# Fitting a nanobody to a DUF38 domain-containing protein

The surface covered in this study lies mostly near the N-terminus of a DUF38 domain-containing protein from Caenorhabditis remanei. It takes in a helix, a neighbouring strand and the loops around them. The binder is a nanobody (VHH) of 122 residues. All structures and binding effects described here come from computer models, and none is an experimental measurement.

Target sequence: MNITHFSKITMEVETISSEDVLYLKDHLLLLTTFQSFIIDFKNTTIDYETLNGLIGPPHRIFRDDDRIWFFQMEVNHQFLEVSLKRGCLRFDLKYYIRQYR

Starting nanobody: QVQLQESGGGLVQAGGSLRLSCAASGNTSYTVLTGWYRQAPGKEREFVAGIFPKGFTGYADSVKGRFTISRDNAKNTVYLQMNSLKPEDTAVYYCAVIRQPSPTSRETETYWGQGTQVTVSS

Predicted structure:
Amino acid sequence: MNITHFSKITMEVETISSEDVLYLKDHLLLLTTFQSFIIDFKNTTIDYETLNGLIGPPHRIFRDDDRIWFFQMEVNHQFLEVSLKRGCLRFDLKYYIRQYR
Amino acid sequence: QVQLQESGGGLVQAGGSLRLSCAASGNTSYTVLTGWYRQAPGKEREFVAGIFPKGFTGYADSVKGRFTISRDNAKNTVYLQMNSLKPEDTAVYYCAVIRQPSPTSRETETYWGQGTQVTVSS
């Protein structure tokens, strides 16, 4: 009835902390009608040990220190991909489609 | 439980400005997002701008730099300042409030306003 699509939403924040990442993760999971949120930040106080304690260790760490987490969603066979790069935090709602053969 | 009243829509020439208001009443506790969506004829409703309780603001790419969302907590009102309007901004604009689960409600709830028409002509 109300099909609401987000294709891409960009936010800008001055400073992002480990607790802010958790806050965004929890609140974005309550939204059911978005594809991606991109947060550009100027400064960060993220402590990776603290962040890992809050949301778990990253599932992938790349050579340039980019980090990716995957969180299973309970609805619509979706998962939340969280990626952290220098100056940019992304939340992407991904949809998996089972292919049976 | 939440009532939303939009105002400020109308007809404006390209390059002009409008300011939309959304006054919320009722139980706005546990709000996780207050924002604006729009729907152009023949298109699906799309996110325009939103504000979280911590003051984070987000914008669709098509409006970033031209639109500004703000909040007056004393009036329980959210504003959308729309500058440098283009004909492609023509749509019905809807205010929305999304509430997270609370002690009195076990589900996320979304409340919509009735919408206000914005028409941008050249």

Residues are numbered sequentially along each chain, with no antibody numbering scheme. Each variant is built on, and compared with, the best design so far, called the reference. The starting nanobody is the first reference.

## Variant 1

What does L33M + T108V, one edit in CDR1 and one in CDR3, do to the starting design?

The predicted effect is strongly positive. The starting nanobody has no reliable placement on the target, whereas this variant settles into a defined position. Its M33 rests against target L31 and F34, and its V108 against target L30.

Methionine is a flexible nonpolar residue, and valine replaces threonine's hydroxyl with a methyl group, so both suit these hydrophobic partners. This comparison alone cannot divide the credit between them. Both edits are kept, and the variant becomes the reference.

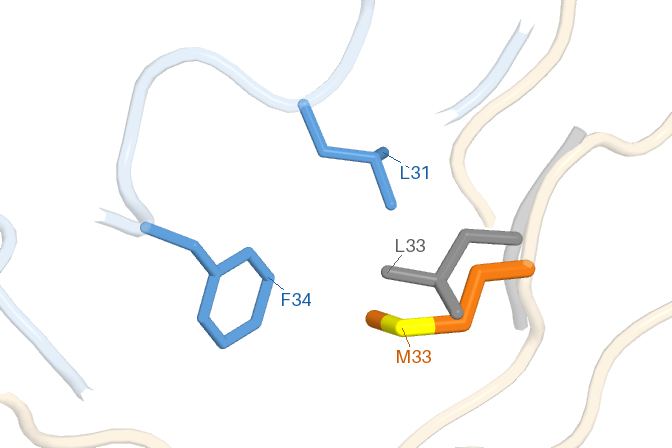
The binder's L33M edit beside target L31 and F34, with the old side chain in gray, the new one in orange and target residues in blue. Dashes in these pictures mark polar contacts in a single prediction; some don't hold up in repeat predictions, and the text doesn't count them.

## Variant 2

How does the nanobody respond to two leucines in CDR2, F56L + G58L?

The pair is predicted to impair binding severely. In the reference, binder F56 lies against target V13, D20 and L24, while binder G58 just grazes the strand at target I9, T10 and M11. The variant cannot be placed with confidence.

Leucine removes the broad ring at 56 and adds bulk at 58, where the strand may leave little room. Either change could be responsible, and neither is kept.

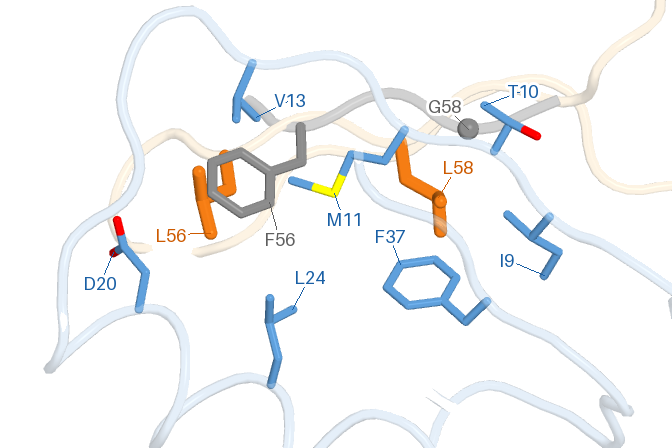
The binder's F56L + G58L edits with target I9, T10, M11, V13, D20 and L24.

## Variant 3

What follows from V32I in CDR1 together with F56R in CDR2?

The predicted effect is strongly negative. Binder V32 had been touching target H27 and L31, and binder F56 had covered target V13, D20 and L24, but now no dependable binding position emerges.

Arginine might seem a natural partner for target D20, yet it also brings a charge to the nonpolar V13 and L24. The larger isoleucine could crowd the helix as well. The two effects cannot be separated, and the reference stays.

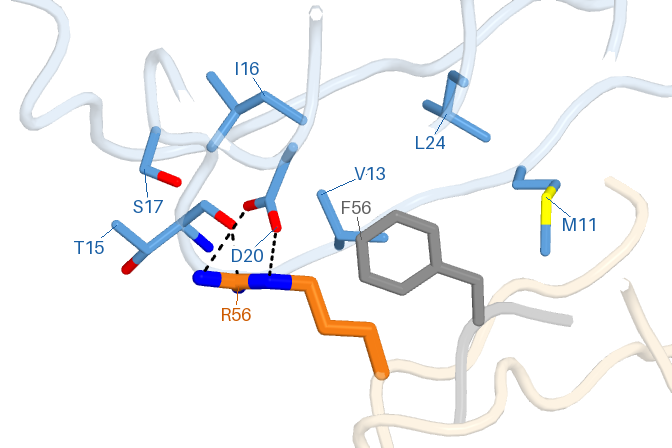
The binder's F56R edit near target M11, V13, D20 and L24.

## Variant 4

What happens when F52Y adds a hydroxyl to a CDR2 ring?

This small addition is predicted to impair binding greatly. Binder F52 sits among target I9, M11, L28 and L31, bridging strand and helix, and with tyrosine the model loses confidence in the placement.

All four partners are hydrophobic. The hydroxyl probably lacks either space or a hydrogen-bonding partner among them. F52 is retained.

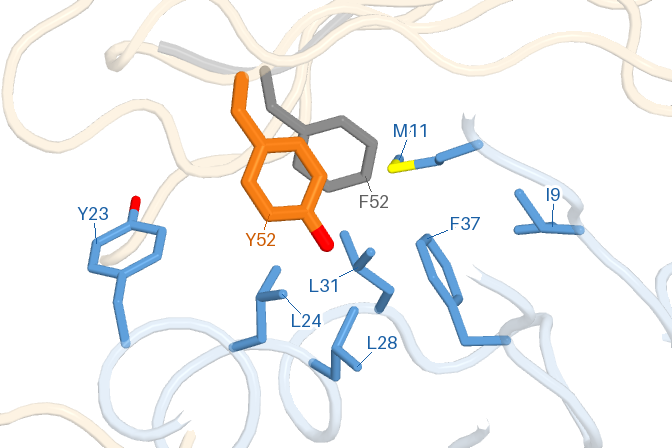
The binder's F52Y edit with target residues including I9, M11, L28 and L31.

## Variant 5

How does proline fare at the same position, in F52P?

For proline, the predicted effect is strongly negative. The phenylalanine's contacts with target I9, M11, L28 and L31 give way to an uncertain placement.

Proline is nonpolar, but it is short and restricts the backbone, here directly before binder P53. Taken with the tyrosine result, this suggests that the site needs both reach and a nonpolar tip. The reference is unchanged.

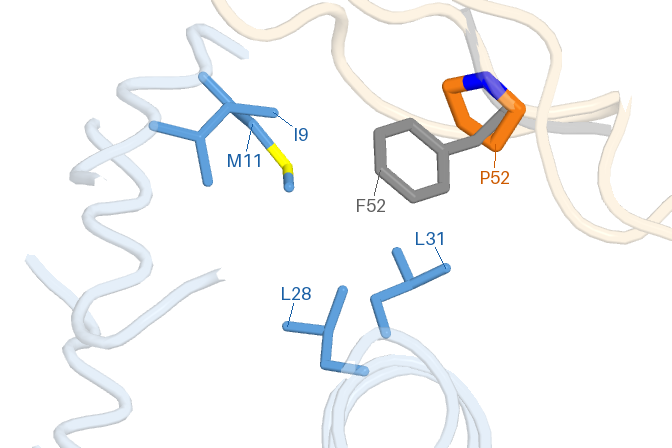
The binder's F52P edit, with the variant laid onto the earlier design's pose, beside target I9, M11, L28 and L31.

## Variant 6

What does F56E, an acidic residue in CDR2, do on its own?

It is predicted to impair binding by a wide margin. The ring that lay on target V13, D20 and L24 is gone, and the model finds no convincing arrangement for the complex.

Glutamate offers little to the two hydrophobic residues and would bring a negative charge close to the acidic target D20. Lost packing and repulsion may both contribute. The edit is discarded.

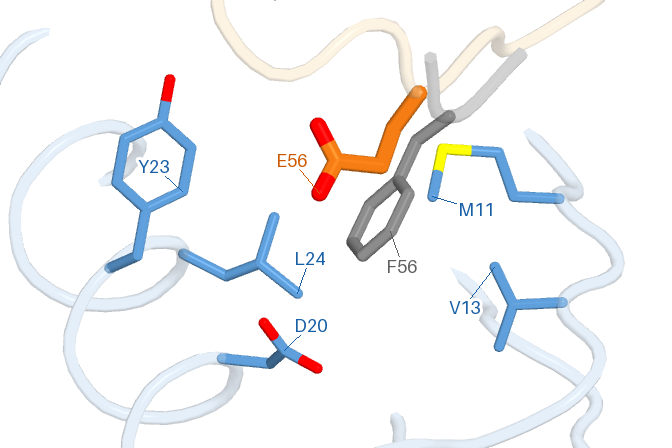
The binder's F56E edit with target M11, V13, D20, Y23 and L24.

## Variant 7

What is the result of K54H + Y59H, both in CDR2?

Together they have a large negative predicted effect. In the reference, binder K54 forms a salt bridge with target D20 and leans on target Y23, while the backbone of binder Y59 hydrogen-bonds to that of target T10. The variant has no trustworthy placement.

Histidine is shorter than lysine and mostly uncharged at neutral pH, so it is a poor replacement in a salt bridge. A backbone bond depends less on the side chain, which makes K54H the likelier cause, though it is not tested alone. Neither edit is kept.

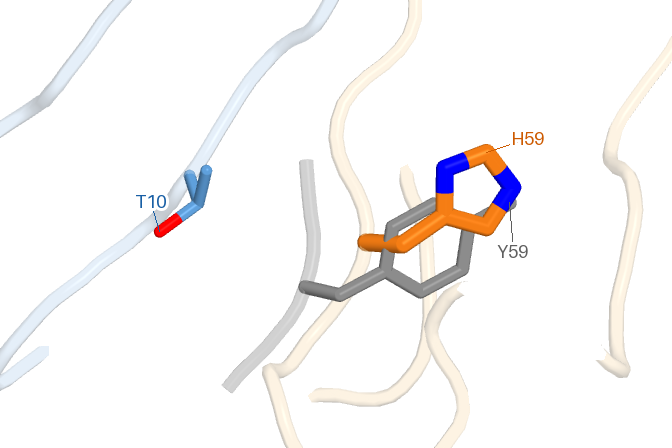
The binder's Y59H edit beside target T10.

## Variant 8

What comes of placing a hydrophobic side chain in CDR3 with S105L?

Predicted binding is essentially unchanged. Binder S105 only brushes target L30, and the leucine makes no lasting contact at all. Elsewhere, binder V32 gains contact with target L30 and binder F56 with target Y23, without a net benefit.

A hydrophobic side chain needs a surface to rest on, and this one apparently finds none. The reference keeps S105.

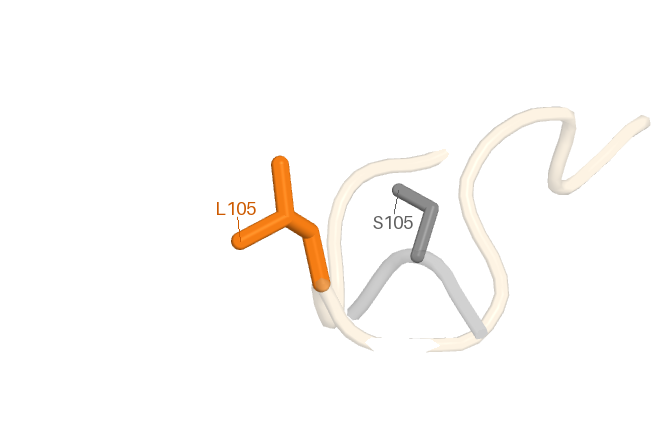
The binder's S105L edit, with the old binder laid onto the new pose and no target residue close enough to be drawn.

## Variant 9

How does T31V in CDR1 affect the complex?

The edit is predicted to improve binding. Neither threonine nor valine at 31 holds a steady contact with the target, but other contacts shift. Binder V32 reaches target L30, binder Y37 meets target I3, and binder K54 gains a backbone hydrogen bond to target Y23. Binder F52 loses touch with target I9.

The benefit seems indirect, perhaps through a change in how CDR1 sits. T31V is carried forward in the new reference.

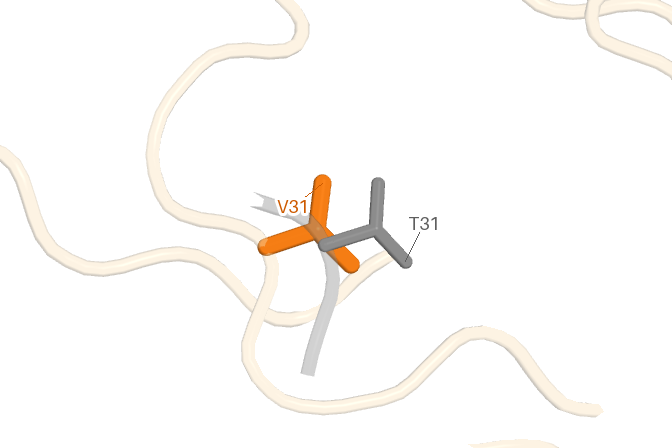
The binder's T31V edit, with no target residue close enough to be drawn.

## Variant 10

What happens when G58R gives the CDR2 glycine a long, charged side chain?

Arginine here is predicted to impair binding drastically. Binder G58 lightly touches target I9, T10 and M11, and its replacement leaves the nanobody without a credible position.

Glycine's sparse contacts need not mean there is space to fill. Its lack of a side chain may be what lets the two backbones approach, which would also fit the result with G58L in variant 2. G58 stays.

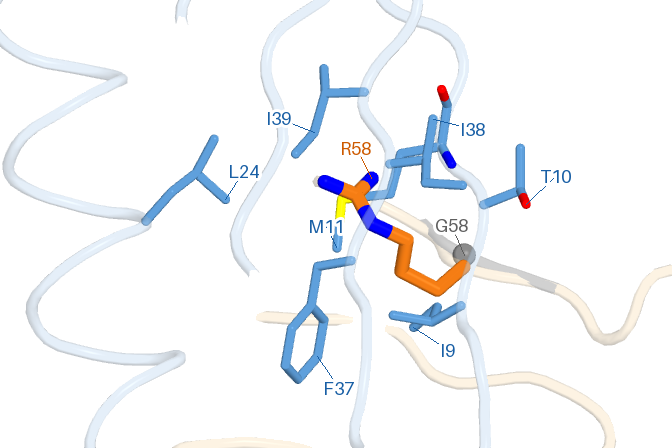
The binder's G58R edit, with the variant laid onto the earlier design's pose, near target I9, T10 and M11.

## Variant 11

What if M33L restores the original CDR1 leucine?

The predicted effect is about neutral. Both side chains lie against target F34, and the variant adds contacts from binder R45 to target I3 and from binder F56 to target M11.

Either nonpolar residue appears to serve. This points to T108V as the main source of the gain in variant 1, although T31V has since changed the background. The reference keeps M33.

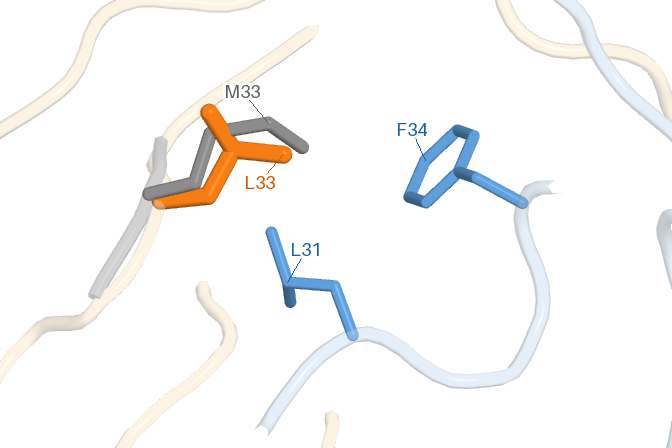
The binder's M33L edit beside target L31 and F34.

## Variant 12

What does removing a methyl group from CDR3 with T110S do?

The predicted effect is negative. Neither residue at 110 touches the target consistently. However, binder Y37 loses target I3, and target Y23 loses both its hydrogen bond with binder K54 and its contact with binder F56. New contacts, from binder F52 to target F37 and from binder P53 to target Y23, do not compensate.

Threonine's branched side chain may help hold CDR3 in shape, but the contacts give no direct explanation. T110 is retained.

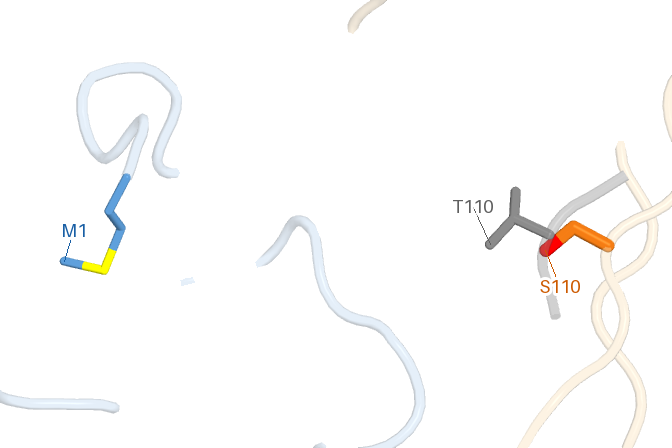
The binder's T110S edit near target M1.

## Variant 13

How does Y59Q, exchanging a CDR2 ring for an amide, turn out?

It makes little difference to predicted binding. Glutamine preserves the backbone-to-backbone hydrogen bond with target T10, although binder K64 no longer rests on target E12.

Position 59 seems to act mainly through its backbone, which adds to the suspicion on K54H in variant 7. The reference keeps Y59.

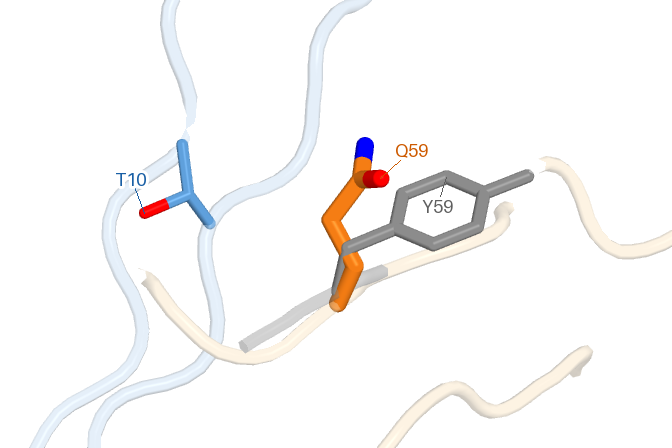
The binder's Y59Q edit beside target T10.

## Variant 14

What does F56L do when binder G58 is left in place?

Alone, it is predicted to impair binding. The phenylalanine spans target V13, D20, Y23 and L24, whereas leucine touches M11, V13 and L24. Binder V32 loses target L30, binder Y37 loses target I3, and binder K54 loses its hydrogen bond to target Y23. Binder F52 and P53 pick up target F37 and Y23, respectively.

Leucine keeps the hydrophobic contact but apparently covers less of the helix than a ring does. The loss is milder than in variant 2, suggesting that G58L contributed there, though the references differ. F56 stays.

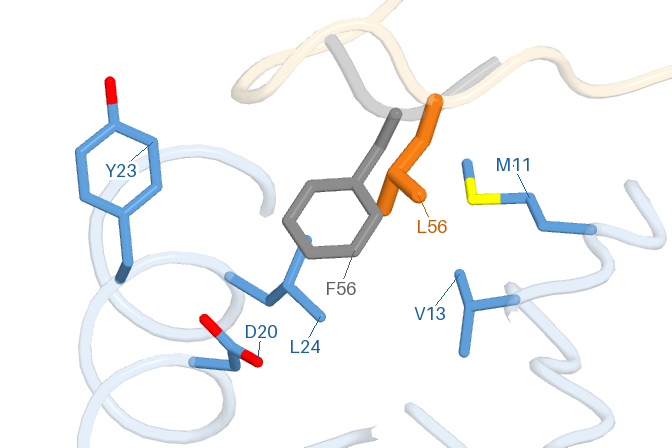
The binder's F56L edit with target M11, V13, D20, Y23 and L24.

## Variant 15

What is the effect of adding a positive charge to CDR3 with Q100R?

The predicted effect is positive. Glutamine and arginine both lie against target L30, no new salt bridge appears, and binder Y37 loses its contact with target I3.

Arginine's longer hydrocarbon stem may cover the leucine better while its charge stays in water, but the contacts alone do not account for the gain. The edit is kept, and this variant becomes the reference.

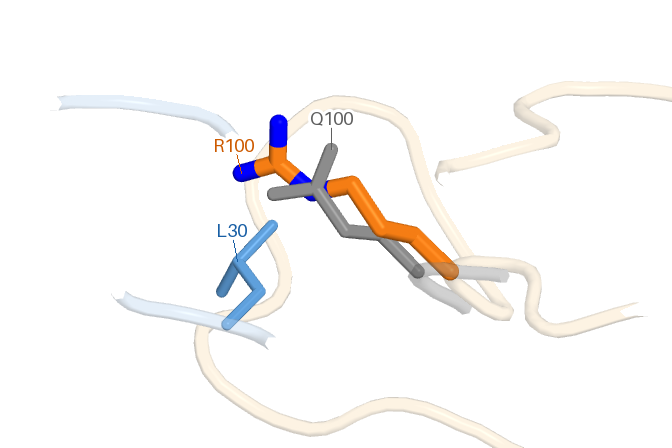
The binder's Q100R edit beside target L30.

## Variant 16

What happens when R106S removes a positive charge from CDR3?

Predicted binding stays about level. Binder R106 forms a salt bridge with target E74, while serine gives that up and merely skims target L30.

The bridge evidently adds little in the model, perhaps because water competes for charges at the edge of an interface. The reference keeps R106.

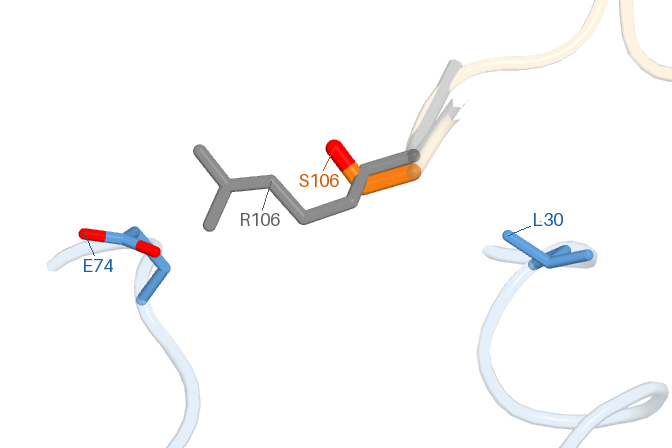
The binder's R106S edit with target L30 and E74.

## The best design

Variant 15 is the best overall, carrying T31V + L33M + Q100R + T108V. It is predicted to bind far better than the starting nanobody, though its modelled interface is only moderately confident.

Final sequence: QVQLQESGGGLVQAGGSLRLSCAASGNTSYVVMTGWYRQAPGKEREFVAGIFPKGFTGYADSVKGRFTISRDNAKNTVYLQMNSLKPEDTAVYYCAVIRRPSPTSREVETYWGQGTQVTVSS

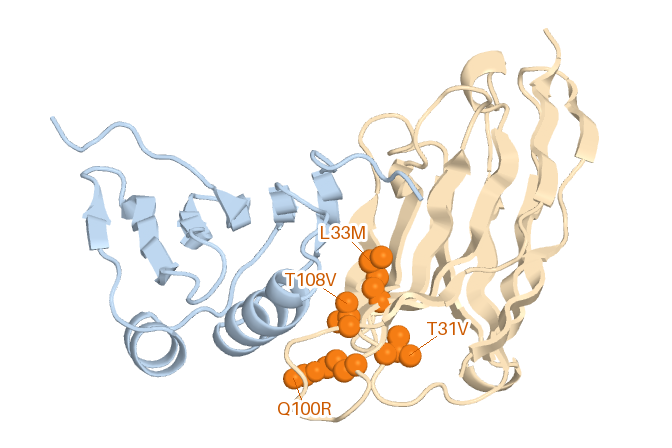
The whole final complex, with the target in pale blue, the binder in pale orange and side chains that differ from the start as orange spheres.

## What this target wants from a binder

The predictions favor a CDR2 that covers the hydrophobic surface between the target's strand and helix. That means phenylalanine at binder 52, against target M11, H27, L28 and L31, and another at 56, against target V13, D20, Y23 and L24. They also favor glycine at 58, a backbone at 59 that pairs with target T10, and probably lysine at 54 to meet target D20.

Around target L30 and L31, the favored surface is largely nonpolar, supplied by binder V32, I98, V108 and probably the stem of R100. Methionine and leucine serve equally at 33. Valine at 31 and threonine at 110 are preferred despite making no steady contact, while the binder's Y59 ring and R106 salt bridge appear dispensable.

The modelled framework extends the interface. Binder R45 makes backbone hydrogen bonds with target N2 and T4, F47 covers target I9 and F34, and W112 covers target M1 and I3. Binder D61 forms a salt bridge with target K8, as does binder K64 with target E12 and D40. These positions are not varied, so their importance is untested.

Above all, the predictions argue against a hydroxyl or a proline at binder 52, a charged or smaller side chain at 56, and bulk at 58.